# Side-chain substitutions in a minibinder against transferrin-binding protein B

The target is a *Neisseria* protein containing the transferrin-binding protein B C-lobe/N-lobe beta-barrel domain.

Target sequence: MVSKNFSHNTAKYTAPSGNMNTSVTVDGRTIDLSKANEAFRFKEEIAAAEGNISTRQTLLSGRKYSHVRFGGQGMGVVDANYRPTHYHDTFAIGNITPLNGADAMPTSGKATYIGDAVVGTAGVLLSSQSKFNVDFGAKTIKGYIDTAYEIPLSGKIVGASFSGDQDGVTMKGNFFGPKAAELGGVFSAEHRNSSYQGAFGAKKQ

Starting binder sequence: SADDALTRFYIYKSSYLDEEEKKELMKIFYKLIDYDSDDDEDDVEDDLDRLRDLVGDKGPIDFEEFAEEYKKERKQ

Predicted complex (target, then binder):
Amino acid sequence: MVSKNFSHNTAKYTAPSGNMNTSVTVDGRTIDLSKANEAFRFKEEIAAAEGNISTRQTLLSGRKYSHVRFGGQGMGVVDANYRPTHYHDTFAIGNITPLNGADAMPTSGKATYIGDAVVGTAGVLLSSQSKFNVDFGAKTIKGYIDTAYEIPLSGKIVGASFSGDQDGVTMKGNFFGPKAAELGGVFSAEHRNSSYQGAFGAKKQ
Amino acid sequence: SADDALTRFYIYKSSYLDEEEKKELMKIFYKLIDYDSDDDEDDVEDDLDRLRDLVGDKGPIDFEEFAEEYKKERKQ
Repeated sequence: MVSKNFSHNTAKYTAPSGNMNTSVTVDGRTIDLSKANEAFRFKEEIAAAEGNISTRQTLLSGRKYSHVRFGGQGMGVVDANYRPTHYHDTFAIGNITPLNGADAMPTSGKATYIGDAVVGTAGVLLSSQSKFNVDFGAKTIKGYIDTAYEIPLSGKIVGASFSGDQDGVTMKGNFFGPKAAELGGVFSAEHRNSSYQGAFGAKKQ
Repeated sequence: SADDALTRFYIYKSSYLDEEEKKELMKIFYKLIDYDSDDDEDDVEDDLDRLRDLVGDKGPIDFEEFAEEYKKERKQ
């Protein structure tokens, strides 16, 4: 299970705690997961106080995914001097695929995964699409997040986990459910002058 | 950076938009966030025109002031 915090223009991977059906804690902040739609659940709160205006968004995957829950929250603040700040928390948690037994990770073959993503920048969150090609024999995972451009993701599989760091894009994730039925993770991407923070989840086709 | 201009713009406009307008705003934001100084100015102006049409005079920010700030920051 993986999570990430972005604040002060710096991203860091963190260890989440919680349960996909109740809550997740990312870097000391708790996100309620106890309510779910079939697809995404979006929530936005807007506050004004002491000359500050702030937004807080939460965008969470739903019951479409049986074994992983993923998403994020973002906050944007403009202070009384019109100075903006923002942060993002992202996560992917659930029932990690076992390494042994009837439901274990595949050790050979290839699979295509099709799914979704939550992408954050500048305190704002949007849902988008994801796609992955996995080679369980070669232990490789490659894919993309379809946003303003196709954010390329590339990495290596170790056990039921994967990670990558290529061309200004990093990711960490897991396979979830029996026989790697689903996958999910978090990523950071730098492209041109923009920084993206996100989470993804996908189903084996 | 242009991200600061976009963050400010969204925060000031968001309470004046309904759910469908926010969805469309987010599509335009994806494109505006990714532009840099080397992109075609006609493409940038087209997306700014789409944004102007969407938000119009909703909320307190003058659109043309925002657009000038965004274009200036994008070239840095």

All structures here are computer models, and all effects on binding are predicted from them rather than measured.

## 1. p.Tyr10Trp

In the prediction, p.Tyr10Trp seems to leave affinity about intact. Tyr10, in the binder's first helix, hydrogen-bonds to target Glu44 and Gln57 and rests against Glu44 and Val124. Tryptophan keeps an aromatic ring but lacks the hydroxyl. The ring may be enough, although the candidate cannot be placed reliably on the target. The starting sequence remains the working design.

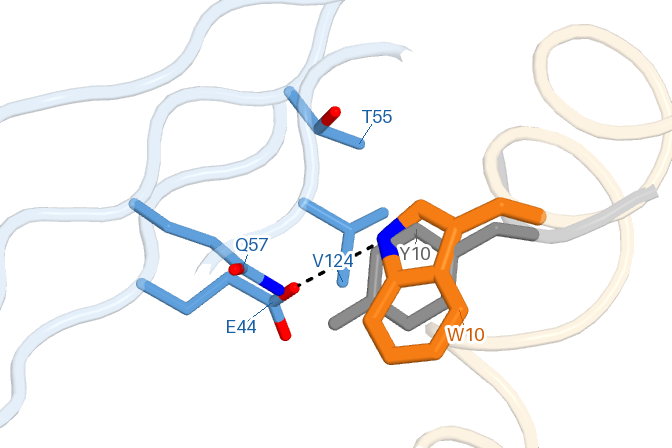
The p.Tyr10Trp site, with the old side chain in gray, the new one in orange, and target Glu44, Thr55, Gln57 and Val124 in blue. Throughout, dashed lines are the polar contacts of just the one model drawn; only those that persist from model to model count as bonds in the text.

## 2. p.Tyr10Glu and p.Ser14Arg

For p.Tyr10Glu with p.Ser14Arg, predicted binding is lower. The bound arrangement is uncertain, but glutamate would replace the binder's ring with a negative charge near target Glu44. Arginine would add bulk where binder Ser14 only grazes target Glu44, Ile46 and Thr55. Either repulsion or crowding could be responsible, and neither substitution is kept.

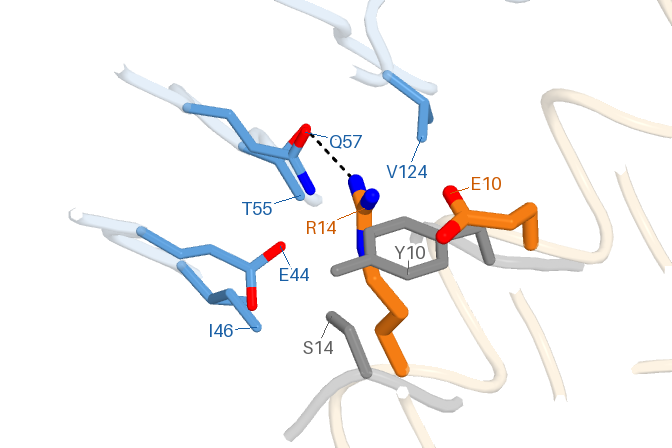
Substitutions p.Tyr10Glu and p.Ser14Arg, with target Glu44, Ile46, Thr55, Gln57 and Val124.

## 3. p.Asp3Glu and p.Ser14Leu

The binder is changed by p.Asp3Glu and p.Ser14Leu, and computed binding is impaired. Both positions lie in the first helix and meet the target only lightly, Asp3 near target Ala122, Asn193 and Ser194. The larger side chains may fit poorly, but no dependable model of the complex is available to show this. The working design is unchanged.

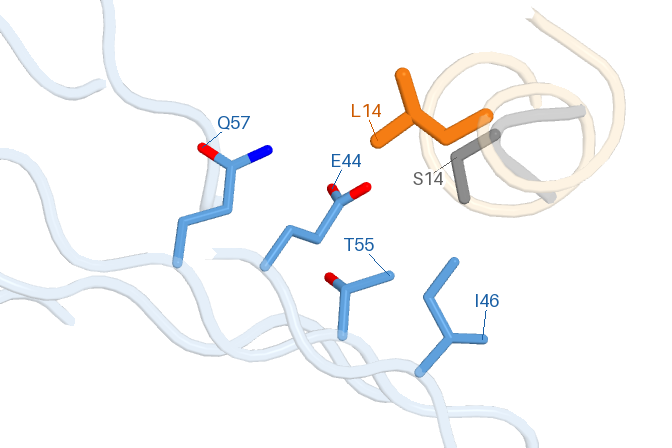
The p.Ser14Leu site, with the candidate laid onto the earlier design's pose beside target Glu44, Ile46, Thr55 and Gln57.

## 4. p.Asp39Tyr

Placed in the working design, p.Asp39Tyr shifts predicted binding unfavorably. Asp39 sits in a binder loop and forms a salt bridge with target Arg192, which neutral tyrosine cannot reproduce. Loss of that charge pair is a plausible cause, although the candidate's position on the target is unresolved. Asp39 stays.

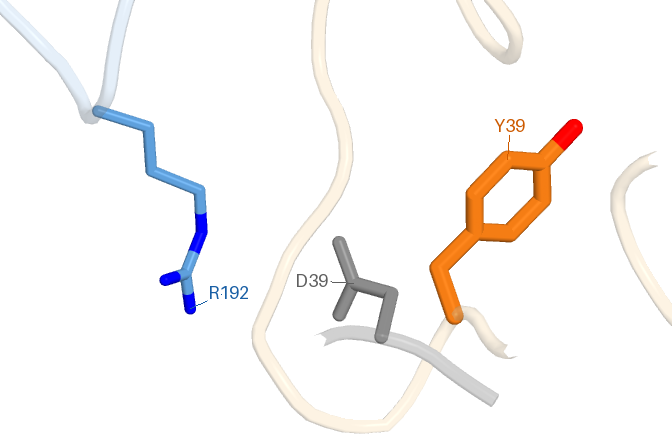
Substitution p.Asp39Tyr beside target Arg192.

## 5. p.Tyr30Phe

According to the prediction, the p.Tyr30Phe candidate binds better than the working design. Tyr30, in the binder's second helix, lies against target Leu126 and hydrogen-bonds to its backbone. Phenylalanine gives up that bond but contacts a broader, largely nonpolar patch of target Val119, Thr121, Val124, Leu125 and Leu126. Nearby, binder Met26 trades target Leu126 for Phe42.

A hydroxyl is costly to bury unless it keeps a partner, so removing it probably frees the ring to settle against these strands. The substitution is carried forward.

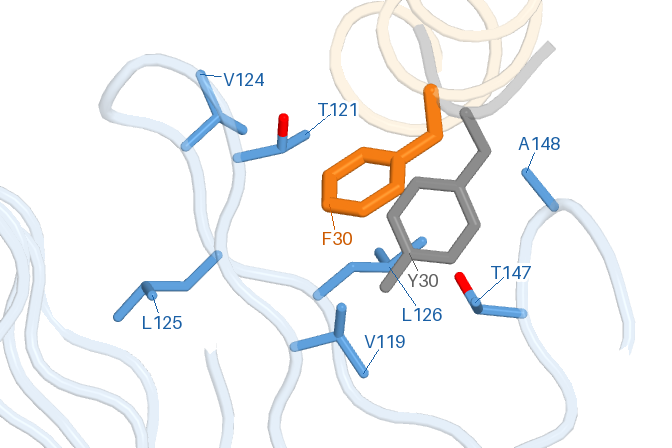
Substitution p.Tyr30Phe among target residues including Val119, Thr121, Val124, Leu125 and Leu126.

## 6. p.Tyr10Ser and p.Asp34Gly

Together, p.Tyr10Ser and p.Asp34Gly seem to diminish modelled affinity greatly. Asp34, in the binder's second helix, forms a salt bridge with target Arg192, hydrogen-bonds to His191 and Tyr196, and touches Ala148. Glycine removes that side chain and tends to destabilize helices, while serine is probably too short to replace binder Tyr10 at target Glu44 and Gln57. No trustworthy pose emerges, and the two effects cannot be separated. Both substitutions are dropped.

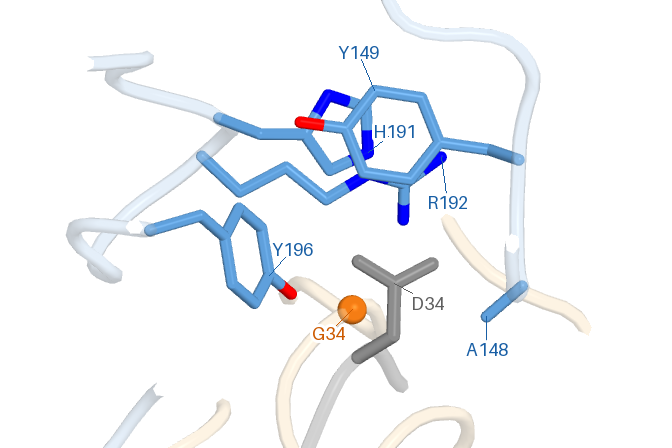
The p.Asp34Gly site, with target Ala148, Tyr149, His191, Arg192 and Tyr196.

## 7. p.Arg8Glu and p.Asp34Asn

For p.Arg8Glu with p.Asp34Asn, expected binding is much lower. Arg8, in the binder's first helix, lies against target Val78 and hydrogen-bonds to the backbone of Tyr82. Glutamate is shorter, oppositely charged and unable to donate such a bond. Asparagine preserves the shape of binder Asp34 but loses the charge that pairs with target Arg192. Either change could contribute, and the bound geometry is too uncertain to say more. Neither is retained.

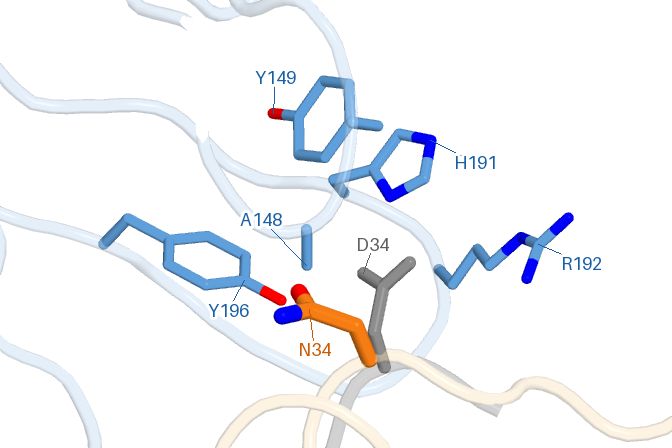
The p.Asp34Asn site, with the candidate laid onto the earlier design's pose near target Ala148, His191, Arg192 and Tyr196.

## 8. p.Ala2Lys

The binder is changed by p.Ala2Lys, and what follows is enhanced predicted binding. Ala2, at the start of the first helix, has no stable contact with the target. The longer, flexible lysine reaches target Ser194 and forms a hydrogen bond. This added polar contact probably explains the gain, and Lys2 joins the working design.

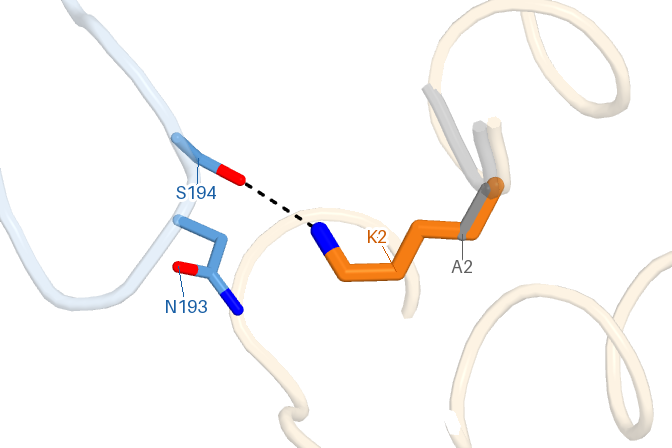
Substitution p.Ala2Lys beside target Asn193 and Ser194.

## 9. p.Asp3Asn and p.Lys22Ala

Introduced together, p.Asp3Asn and p.Lys22Ala shift computed binding sharply for the worse. Lys22, in the binder's second helix, forms a salt bridge with target Glu44, whereas alanine merely brushes target Leu126. Binder position 3 makes only glancing contact before and after.

The binder also moves, losing the hydrogen bonds from its Lys2, Thr7 and Tyr10 to target Ser194, Ala122 and Glu44, respectively. New contacts, including a salt bridge from binder Glu19 to target Arg41, do not compensate. This suggests that Lys22 helps hold the binder in register, although its effect is not isolated. The pair is discarded.

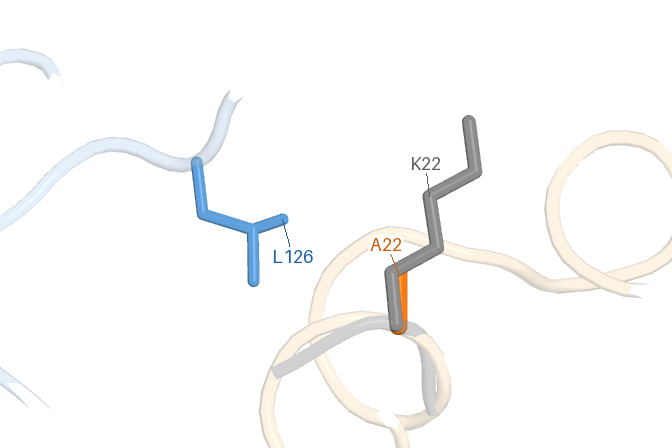
The p.Lys22Ala site near target Leu126, with the old binder laid onto the new pose.

## 10. p.Ile11Phe and p.Ser15Gly

The candidate carrying p.Ile11Phe and p.Ser15Gly is predicted to bind worse than the working design. Ile11, in the binder's first helix, sits on a strand surface formed by target Ile53, Thr55, Gly76, Val77 and Val78. Phenylalanine loses the Ile53 contact, binder Lys2 loses its bond to target Ser194, and binder Tyr10 no longer presses against target Glu44.

The ring may be too bulky for this site. Glycine, like serine before it, only skims target Ile46, but it could loosen the helix. Neither substitution is adopted.

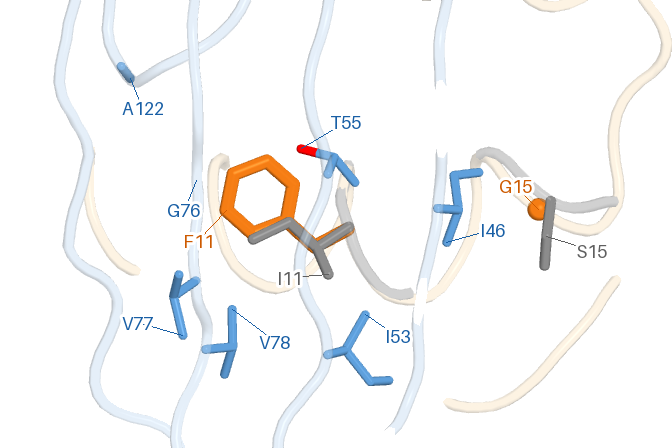
Substitutions p.Ile11Phe and p.Ser15Gly, with target residues including Ile46, Ile53, Thr55 and Val78.

## 11. p.Arg8Gln and p.Phe30Met

The combination of p.Arg8Gln and p.Phe30Met appears to reduce predicted affinity severely. Glutamine touches target Val78 and Tyr82 but lacks arginine's hydrogen bond to the Tyr82 backbone. Methionine leaves the nonpolar patch occupied by binder Phe30 and lies instead against target His191, Ser194 and Tyr196.

The binder is displaced, again losing hydrogen bonds made by its Lys2, Thr7 and Tyr10. Each helix has plausibly lost an anchor, and the working design stands.

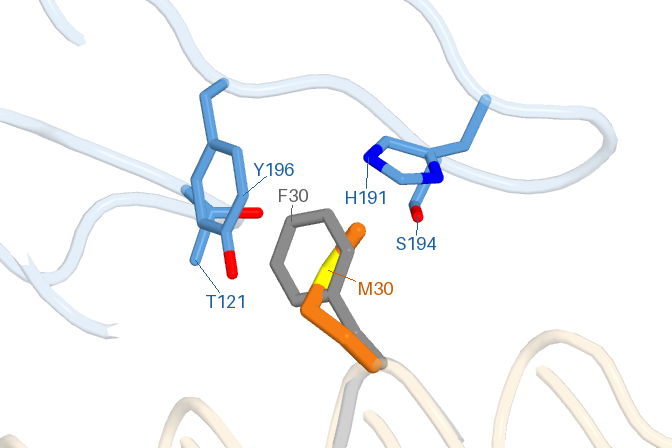
The p.Phe30Met site, with the old binder laid onto the new pose beside target Thr121, His191, Ser194 and Tyr196.

## 12. p.Met26Arg and p.Asp34Ala

For p.Met26Arg with p.Asp34Ala, computed binding is higher. Arginine, with its nonpolar stem and polar tip, keeps methionine's contacts with target Phe42 and Val124 and adds a hydrogen bond to the backbone of Leu125. Alanine gives up all the side-chain contacts of binder Asp34, retaining only the hydrogen bond from its own backbone to target Arg192. Elsewhere, binder Asp3 gains a hydrogen bond to target Ser194.

Both substitutions are kept, and neither can be credited alone. Asp34 is evidently dispensable here despite its polar network, which hints that the earlier losses involving it may owe much to the accompanying changes at binder Tyr10 and Arg8.

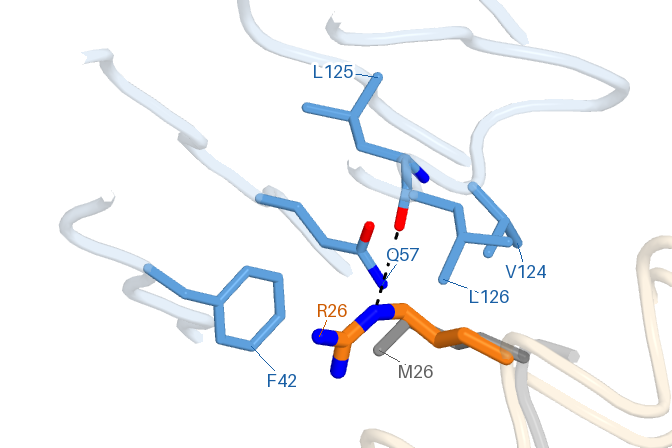
The p.Met26Arg site, with target Phe42, Gln57, Val124, Leu125 and Leu126.

## 13. p.Ile11Val and p.Leu25Phe

The binder receives p.Ile11Val and p.Leu25Phe, and modelled binding improves. Valine, one carbon smaller than isoleucine, keeps target Ile53, Thr55, Gly76 and Val78 and exchanges Val77 for Ser54. Binder Arg8 and Ser15 gain contact with target Pro84 and Ile46, respectively, perhaps because the first helix can sit closer.

Position 25, in the second helix, has no persistent target contact with either side chain, so any contribution from it is presumably indirect. Both substitutions enter the working design.

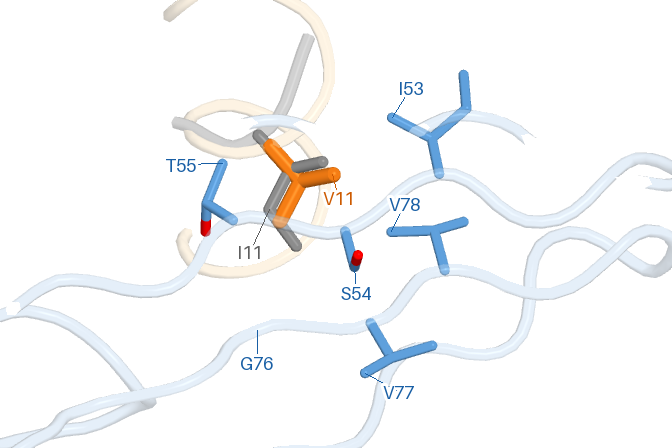
The p.Ile11Val site, with target Ile53, Ser54, Thr55, Gly76, Val77 and Val78.

## 14. p.Asp36Asn and p.Ile61Val

Placed in the working design, p.Asp36Asn and p.Ile61Val leave predicted binding about where it was. Both lie in binder loops. Asparagine stays against target Arg192 but loses the salt bridge, and valine no longer reaches target Tyr82. The lost contacts do not explain the steady outcome, unless they contribute little. The working design keeps Asp36 and Ile61.

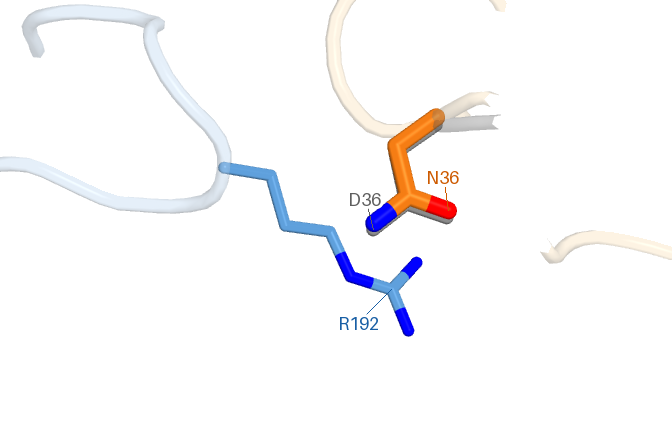
The p.Asp36Asn site beside target Arg192.

## 15. p.Arg26Gln

According to the prediction, the p.Arg26Gln candidate binds much as the working design does. Glutamine preserves the contacts with target Phe42 and Val124 and the bond to the Leu125 backbone. It also hydrogen-bonds to target Gln57, against which binder Tyr10 now rests. Positive charge therefore seems unnecessary at position 26, where reach and hydrogen bonding may suffice. With no clear gain, Arg26 stays.

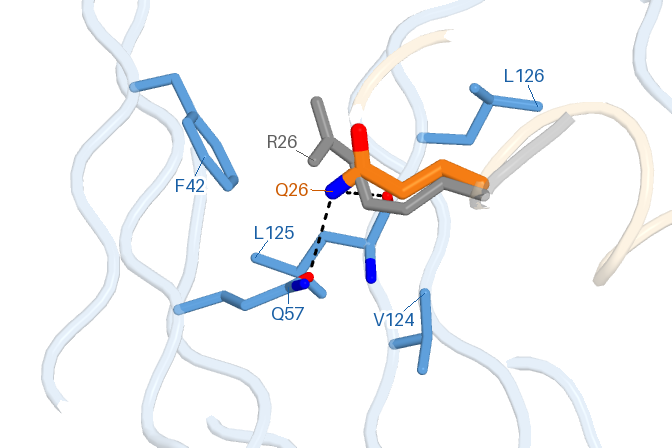
Substitution p.Arg26Gln, with target Phe42, Gln57, Val124, Leu125 and Leu126.

## 16. p.Arg8Phe and p.Arg26Trp

Together, p.Arg8Phe and p.Arg26Trp seem to weaken computed affinity greatly. Both binder arginines combine packing with a hydrogen bond to the target backbone, at Tyr82 and Leu125, respectively. Rigid aromatic groups are unlikely to reproduce that geometry, although the candidate has no well-defined placement to confirm it. Neither substitution is carried forward.

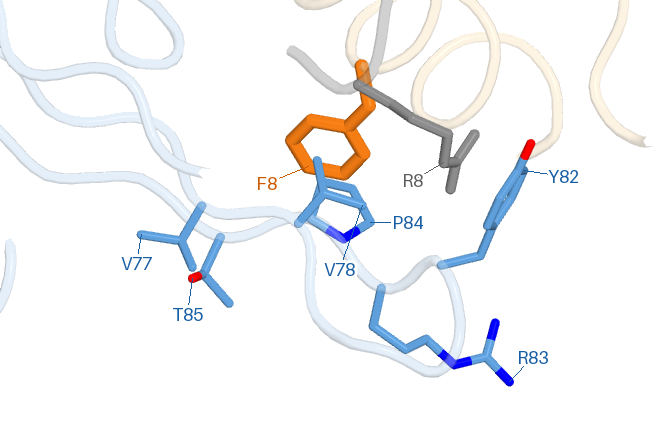
The p.Arg8Phe site, with the candidate laid onto the earlier design's pose near target Val78, Tyr82 and Pro84.

## The final design and what the target favors

The best design overall is candidate 13, which carries p.Ala2Lys, p.Ile11Val, p.Leu25Phe, p.Met26Arg, p.Tyr30Phe and p.Asp34Ala. It is predicted to bind far better than the starting design, and its interface is modelled with confidence.

Final binder sequence: SKDDALTRFYVYKSSYLDEEEKKEFRKIFFKLIAYDSDDDEDDVEDDLDRLRDLVGDKGPIDFEEFAEEYKKERKQ

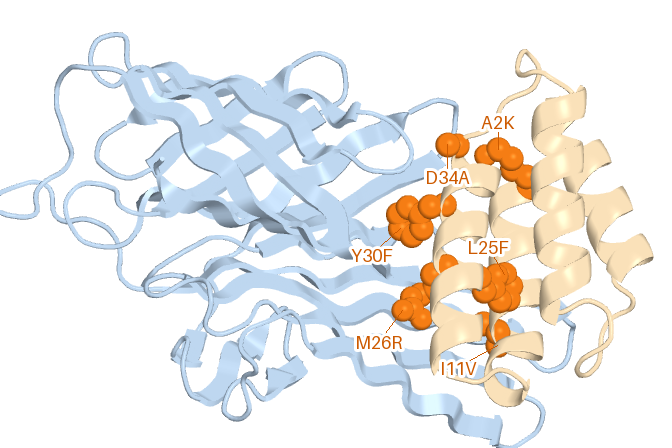
The whole final complex, with the target in pale blue, the binder in pale orange, and side chains that differ from the start as orange spheres.

On the binder's first helix, the predictions favor a compact branched residue at position 11, facing target Ile53, Thr55 and Val78, and an aromatic residue at position 10, near target Glu44 and Val124. They also favor long hydrogen-bond donors, with Lys2 reaching target Ser194 and Arg8 reaching the backbone of target Tyr82. Every candidate lacking Arg8 fares far worse, although each carries a second substitution.

On the second helix, the clearest preference is for phenylalanine at position 30, against the target patch around Val119, Val124 and Leu126. Position 26 accepts arginine or glutamine, either of which bonds to the backbone of target Leu125, and alanine suffices at position 34. Complementary charges appear useful at binder Lys22 and loop residue Asp39, opposite target Glu44 and Arg192, whereas the charge of binder Asp36 seems less important.

The predictions argue against a ring hydroxyl at binder position 30 and against tyrosine at position 39. Less certainly, because the evidence comes from paired substitutions, they disfavor added bulk at positions 11 and 14, a small or acidic residue at position 10, tryptophan at position 26, and the removal of Arg8, Lys22 or the Phe30 ring.